# A minibinder against caspase recruitment domain family member 18

The surface this binder covers on caspase recruitment domain family member 18 (CARD18) is built from several helices, a short exposed strand and the loops around them. It mixes nonpolar side chains with a number of arginines and lysines. The binder has 63 residues, folded into three strands and a helix. Every structure and effect on binding described here is computed, and none is measured.

Target sequence: MPAPARGAMADQLLFKKRRIFIHSVGAGTINALLDCLLEDRVISQEDMNKVRDENDTVMDKARVLIDLVIGKGPEACRKFIRHLCEEDPPLASKMGLRKGKGEGFNLMSKQSLYLEFGCDFFTCLAS

Starting binder: SLTYTMIEFSAKTLQEAEIGADYMAKLVREQFKGKNAIVETFIEYKKKKRVYNVEVDIYLNEN

In silico complex, binder last:
Amino acid sequence: MPAPARGAMADQLLFKKRRIFIHSVGAGTINALLDCLLEDRVISQEDMNKVRDENDTVMDKARVLIDLVIGKGPEACRKFIRHLCEEDPPLASKMGLRKGKGEGFNLMSKQSLYLEFGCDFFTCLAS
Amino acid sequence: SLTYTMIEFSAKTLQEAEIGADYMAKLVREQFKGKNAIVETFIEYKKKKRVYNVEVDIYLNEN
Repeated sequence: MPAPARGAMADQLLFKKRRIFIHSVGAGTINALLDCLLEDRVISQEDMNKVRDENDTVMDKARVLIDLVIGKGPEACRKFIRHLCEEDPPLASKMGLRKGKGEGFNLMSKQSLYLEFGCDFFTCLAS
Repeated sequence: SLTYTMIEFSAKTLQEAEIGADYMAKLVREQFKGKNAIVETFIEYKKKKRVYNVEVDIYLNEN
């Protein structure tokens, strides 16, 4: 089994997708992400204030936010990705990020199961 | 390019979470046998819901 460093992949992934996020995200999604990340204690109130208050444009807020999350490490990045997939599925899809529902195993049509390079594979398995 | 899929589910006990994580990882690795896929699993206890959350992360690099 290939054995990359545990959890190291998520921050590298997010860094590779950084530009798409900054240039595509809207203010509504940024505010939603800030709220979710604060609730999960991924960011502090000070971090939220920095993103909101020290940046004039949506792109600058996005830049500060994603760089802050990347700097917090792989676990923070995984939580960011989870929230992004939930809050803005079209943007997440544009970034190559997907969240499936894995509650229980459920048989679907063969097309749904094999699917598209596996990206939608497990979304169709949700019970 | 590098794509990422995250799958989540819950289990009431750690044993069920571990069995589920191993099963899902096995399924994913078999599905992507012959492709350069990396599969990671994580288990976290969620105090408020009193369940173990299982996260299965799939990285697929295609060039």

At the start, the binder's first strand pairs with the target's strand, with Y4 and M6 making backbone hydrogen bonds to target G96, R98 and G100. Binder L2, Y4 and Y59 gather around target L13, while the acidic E8, E55 and D57 face the target's basic R78, R82 and K99. Below, target residues are labelled as such, and all others belong to the binder.

## The paired strand

Trial 1 makes M6A, under which predicted binding is worse than for the starting design. Alanine keeps the first strand's backbone bonds to target R98 and G100, but is too short to lie against target R82 as methionine does. The binder also shifts, and E8 loses its salt bridge to target K99. Either loss could contribute, and M6 stays.

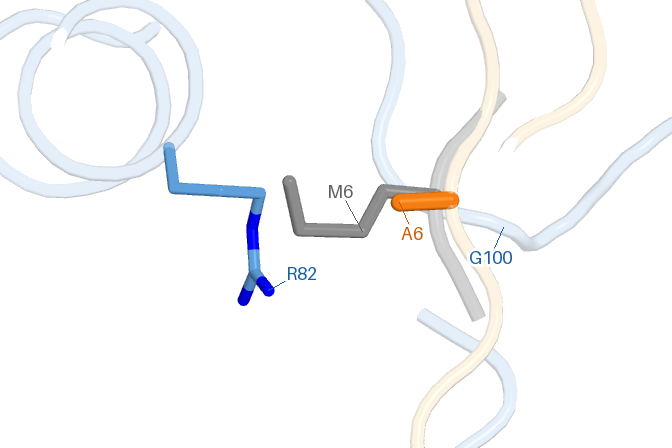
M6A near target R82 and G100, with the old binder laid onto the new pose, the old side chain gray, the new one orange and target residues blue. Each close-up shows one of several predicted models, with close polar atoms joined by dashes; the text follows the consensus of the predictions, so the two can differ.

In trial 2, the L2F+E8R variant's predicted affinity decreases. Before the change, these first-strand residues reach separate patches: L2 rests on target L13, and E8 pairs with target R82 and K99. The variant cannot be placed reliably, so its contacts are unknown. An arginine facing basic residues plausibly causes repulsion, but the bulkier phenylalanine may share the blame. Neither is kept.

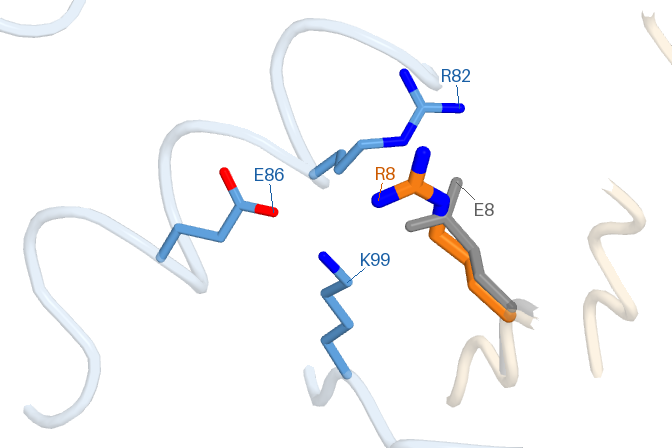
E8R, with the variant laid onto the earlier pose beside target R82, E86 and K99.

## The helix and the second and third strands

Trial 3, Q31F+F42R, is probably a neutral change for binding. On the helix, F31 reaches target F122, where glutamine has no lasting contact. On the second strand, R42 gives up phenylalanine's contact with target G7, stays against target R78 despite their like charges, and forms a salt bridge to target E75. Gains and losses may cancel in the shifted pose, and the starting design remains the running best.

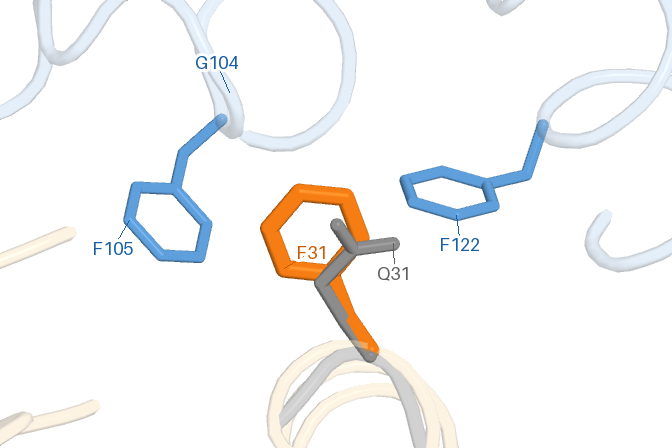
Q31F near target G104, F105 and F122, with the old binder laid onto the new pose.

With N61E present in trial 4, the binder's hold is predicted to tighten. Neither asparagine nor glutamate at this third-strand position touches the target consistently. The pose moves, bringing Y59 against target A10 and separating D57 from target R78. Extra negative charge may suit this basic surface, but the contacts do not explain the gain. N61E is carried forward.

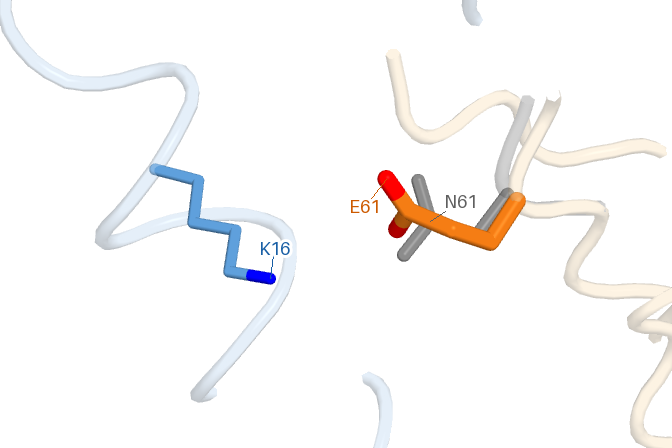
N61E and target K16, with the old binder laid onto the new pose.

Trial 5 puts F42T on the binder, and computed affinity falls relative to the running best. The phenylalanine ring spans target G7 and R78, whereas the small, branched threonine keeps no regular contact. Y59 also loses its hydrogen bond to the backbone of target A10. Position 42 appears to need more reach than threonine offers, and F42 stays.

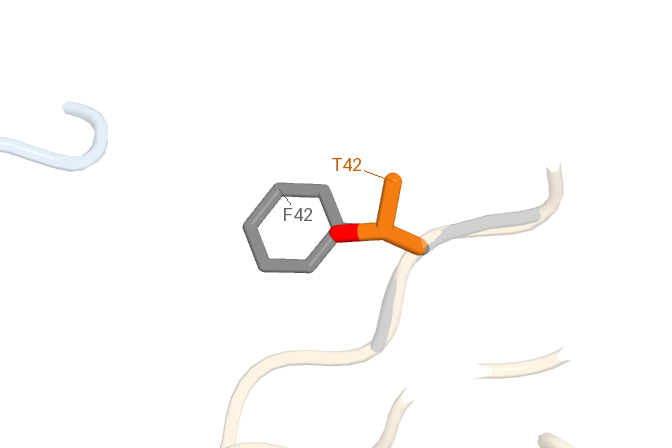
F42T, with the old binder laid onto the new pose and no target residue near enough to draw.

## The helix face and the start of the first strand

In trial 6, L27V likely makes the binder neither tighter nor looser. The pose adjusts and valine meets target L107, whereas leucine at this helix position has no stable partner. The added nonpolar contact brings no evident benefit, and the substitution is dropped.

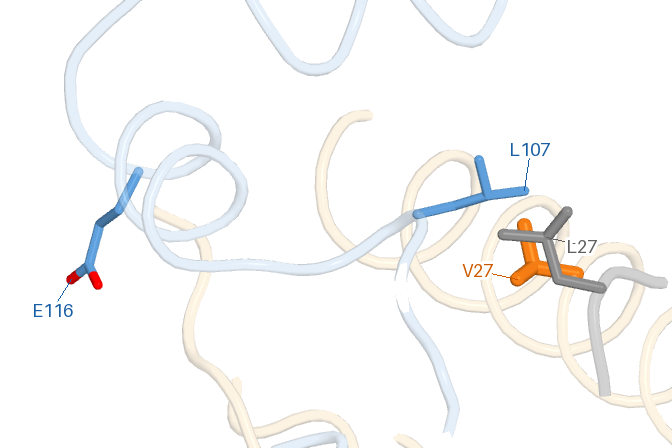
L27V beside target L107 and E116.

Under L27K, in trial 7, modelled binding is unaffected. Lysine lies against target M108, presumably using the hydrocarbon stretch below its charged tip. The binder shifts and D57 regains its salt bridge to target R78, yet the running best is not displaced.

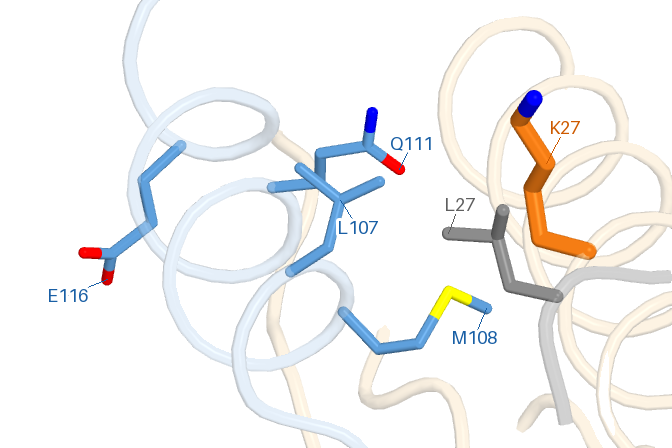
L27K among target L107, M108, Q111 and E116.

The T3D variant of trial 8 maintains the predicted affinity. Threonine and aspartate both only graze target G96 from the first strand. Side chains alternate sides along a strand, so this one likely points away from the patch its neighbours share, which would explain the tolerance. T3 stays.

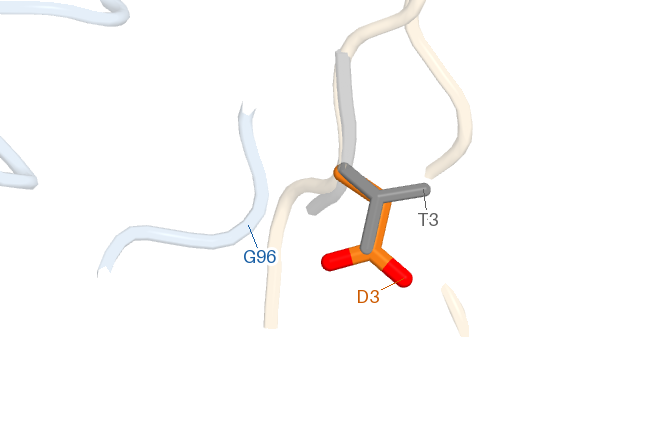
T3D beside target G96.

Trial 9, L27W, is probably neutral for binding. The large indole ring reaches target F105, a contact leucine lacks, and D57 again pairs with target R78. Small, charged and aromatic replacements have now each found a different partner on the same target loop to no advantage, suggesting a permissive site. L27 is retained.

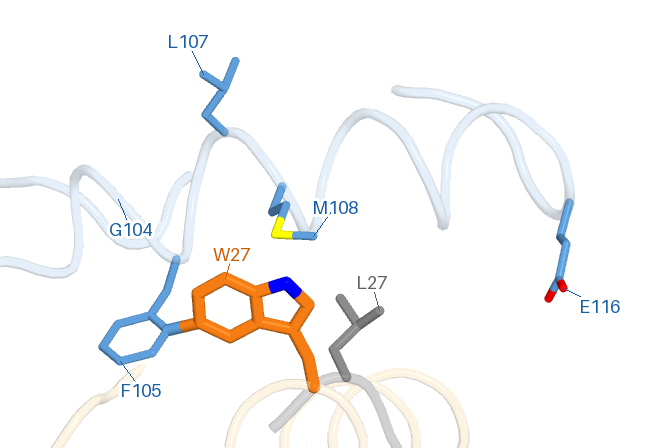
L27W with target G104, F105, L107, M108 and E116.

With I19V+M24F in place for trial 10, the binder's grip is expected to hold. Neither original helix residue has a persistent contact in the running best. V19 brushes target F105, while F24 settles against target M108, L113 and F117, a chemically suitable setting for an aromatic ring. The shifted pose adds hydrogen bonds elsewhere but takes F42 off target G7. A broader interface need not be a better one, and the pair is set aside.

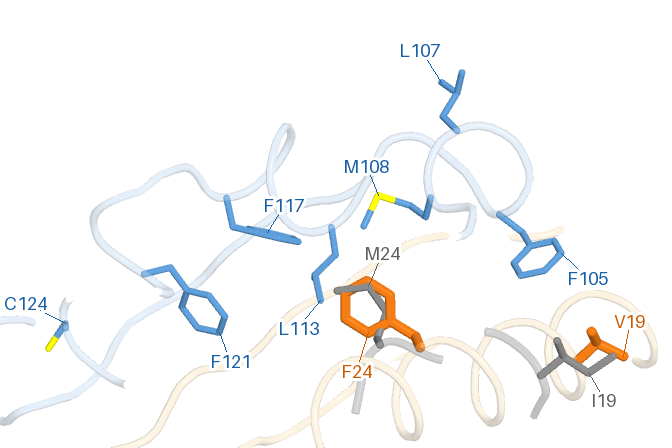
I19V+M24F near target residues including F105, M108, L113 and F117.

## The target's basic patch

Trial 11 introduces F32L+N53R, and predicted affinity rises relative to the running best. Helix position 32 makes no sustained contact with either side chain. On the third strand, arginine replaces an unengaged asparagine and comes close to target R82, which would ordinarily be unfavorable. Meanwhile E8 loses its salt bridge to target R82 and comes to rest along target K99. The contacts offer no clear explanation, and this trial cannot divide the credit. Both substitutions join N61E in the running best.

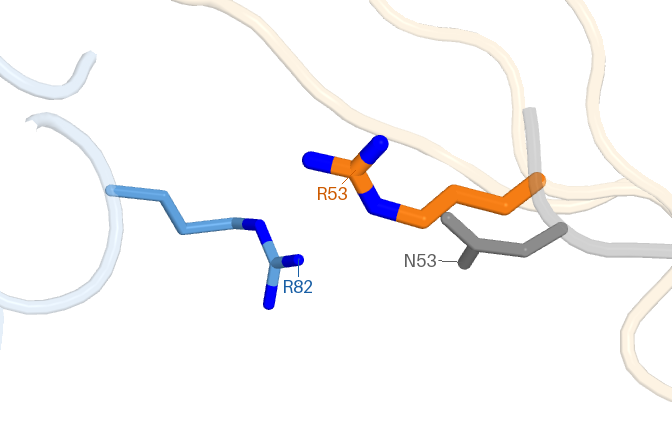
N53R beside target R82.

In trial 12, E55K likely makes a far looser binder than the running best. E55, on the third strand, forms a salt bridge with target R78, and with lysine there the prediction finds no dependable arrangement for the complex. The natural inference is that attraction has become repulsion, in a region already crowded with positive charge. E55 stays.

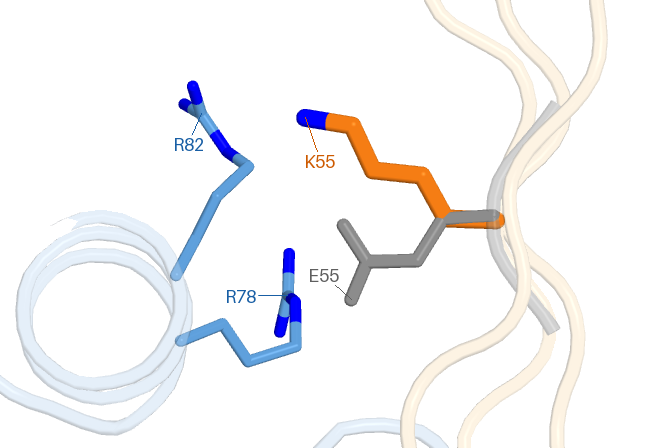
E55K, with the variant laid onto the earlier pose beside target R78 and R82.

Under E8F, in trial 13, predicted binding is far worse. Phenylalanine lies against target R82 and K99 and removes a negative charge near target E86, but it cannot make glutamate's salt bridge to target K99. R53 also ends up close to that lysine. Packing seems a poor replacement for a countercharge among so many basic side chains, and E8 is kept.

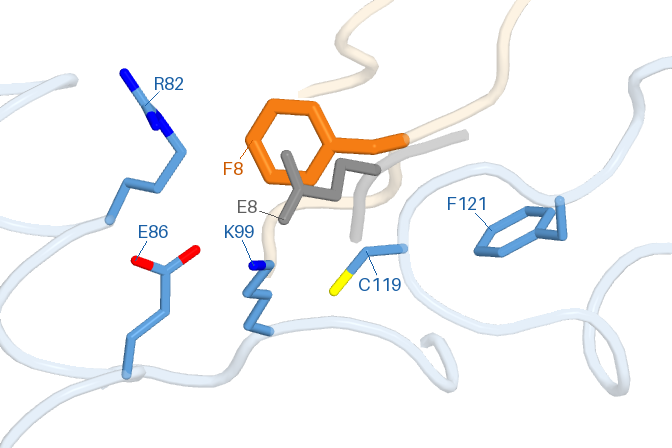
E8F with target R82, E86, K99, C119 and F121.

In trial 14, the R53Q variant's computed affinity decreases. Glutamine makes no lasting contact, so the like-charge encounter with target R82 disappears. As the pose shifts, E8 regains its salt bridge to target R82 and loses its packing against target K99, reversing the changes of trial 11. Arginine may help by favoring that earlier arrangement of E8, although this is an inference and leaves the role of F32L open. R53 stays.

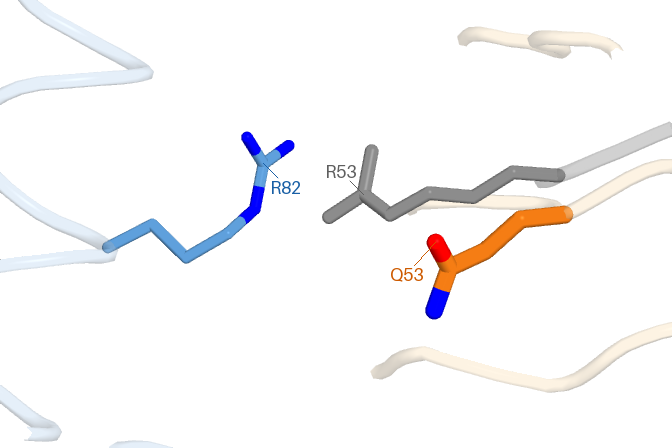
R53Q beside target R82.

## The nonpolar contacts of sheet and helix

Trial 15, Y59F, is probably a neutral change for binding. Removing the hydroxyl costs this third-strand residue its hydrogen bond to the backbone of target A10, but the ring still covers target M9, A10 and L13. The ring's packing therefore seems more important than the polar bond. The running best keeps Y59.

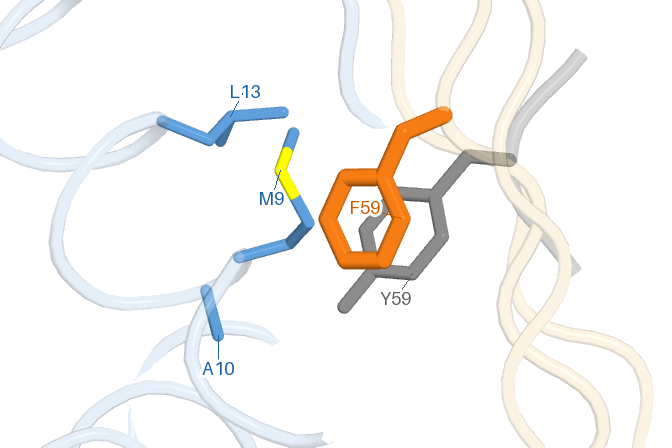
Y59F against target M9, A10 and L13.

With M24I present in trial 16, the binder's hold is predicted to stay the same. In the current running best, M24 reaches from the helix to target L113 and F117, which the shorter isoleucine only skims. Together with trial 10, this suggests that the amount of packing here matters little. M24 is retained.

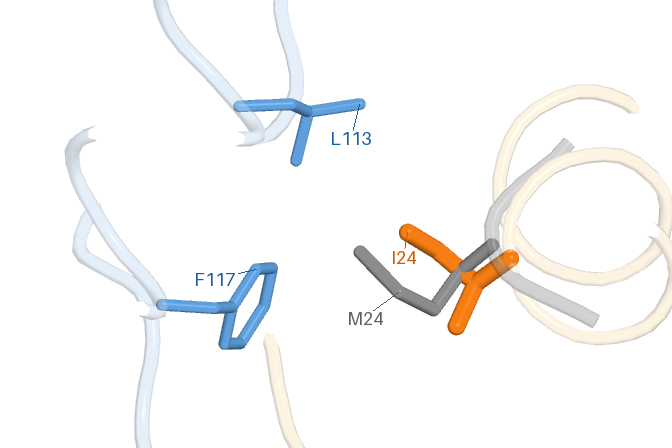
M24I beside target L113 and F117.

Trial 17 places F42M on the binder, and modelled affinity drops below that of the running best. Methionine still reaches target R78 but leaves target G7. That contact also disappears in trial 10 without a net penalty, so the broad, rigid ring may matter more than any single contact. Arginine's acceptability here in trial 3 could reflect its extra salt bridge or the accompanying Q31F. F42 stays.

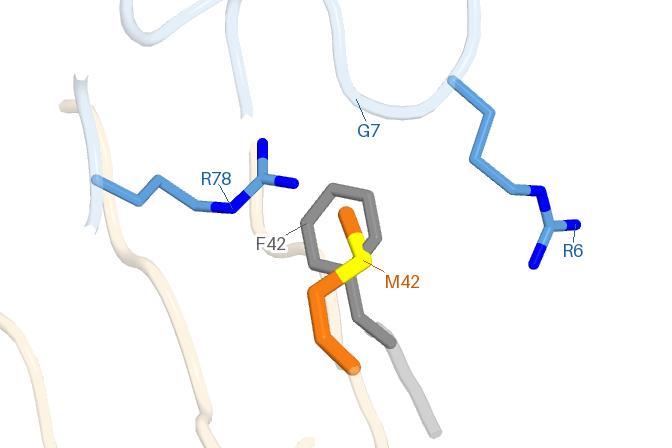
F42M near target R6, G7 and R78.

In trial 18, Y4M likely makes a far tighter binder than the running best. Methionine preserves the first strand's backbone bonds to target G96 and R98 and the packing against target L13 and I81. It gives up tyrosine's contact with target L97, while neighbouring T3 closes onto target G96. A flexible nonpolar chain may fit this site better than a rigid ring with a polar tip, letting the strands settle together, though the contact changes are modest for so large an effect. Y4M is carried forward.

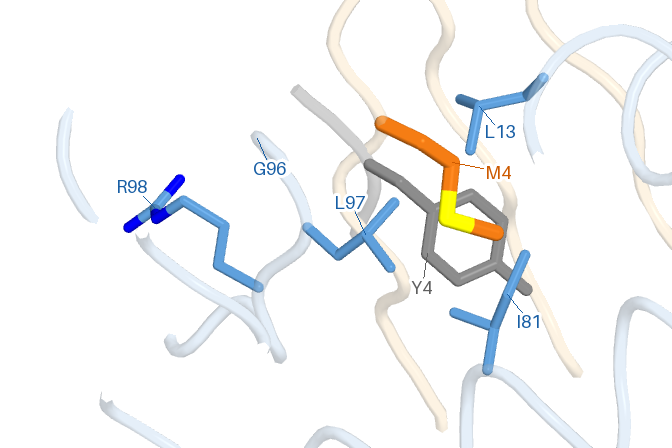
Y4M among target L13, I81, G96, L97 and R98.

The E16Q+I58V variant of trial 19 maintains the predicted affinity. Helix position 16 has no regular target partner, charged or not. On the third strand, valine keeps isoleucine's contact with target F105 despite being a carbon smaller. Y23 loses contact with target M108, and F42 with target R6, at no apparent cost. The pair is not adopted.

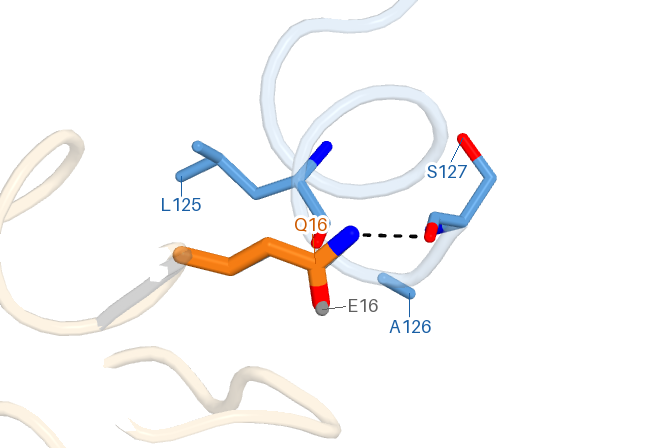
E16Q near target L125, A126 and S127, with the old binder laid onto the new pose.

## The whole interface

The best design overall is Y4M+F32L+N53R+N61E. It is predicted to bind far better than the starting design, and its interface is modelled with confidence.

Final binder: SLTMTMIEFSAKTLQEAEIGADYMAKLVREQLKGKNAIVETFIEYKKKKRVYRVEVDIYLEEN

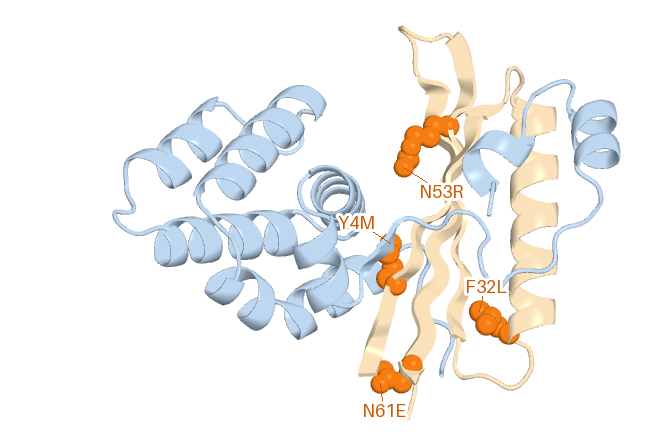
The final complex, with the target pale blue, the binder pale orange and side chains that differ from the start as orange spheres.

The predictions favor a binder whose first strand pairs with the backbone of target G96, R98 and G100 and carries long, flexible nonpolar side chains. Methionine is strongly preferred to tyrosine at position 4, against target L13 and I81, and preferred to alanine at position 6, along target R82. Across the sheet, they favor phenylalanine at position 42 over threonine or methionine, and accept either tyrosine or phenylalanine at position 59.

They also favor glutamate at position 8 for target K99 and at position 55 for target R78. Charge has to be judged site by site, since arginine outperforms glutamine at position 53 even beside target R82, against which it packs in the final model. Glutamate at position 61 helps without a steady contact. The helix covers target F105, L107 and their neighbours, but tolerates varied side chains and shows no predicted reward for added bulk.

The changes to avoid, on these predictions, are shortening position 6 to alanine, trading the ring at position 42 for a smaller neutral side chain and, above all, giving up the negative charges at positions 8 and 55.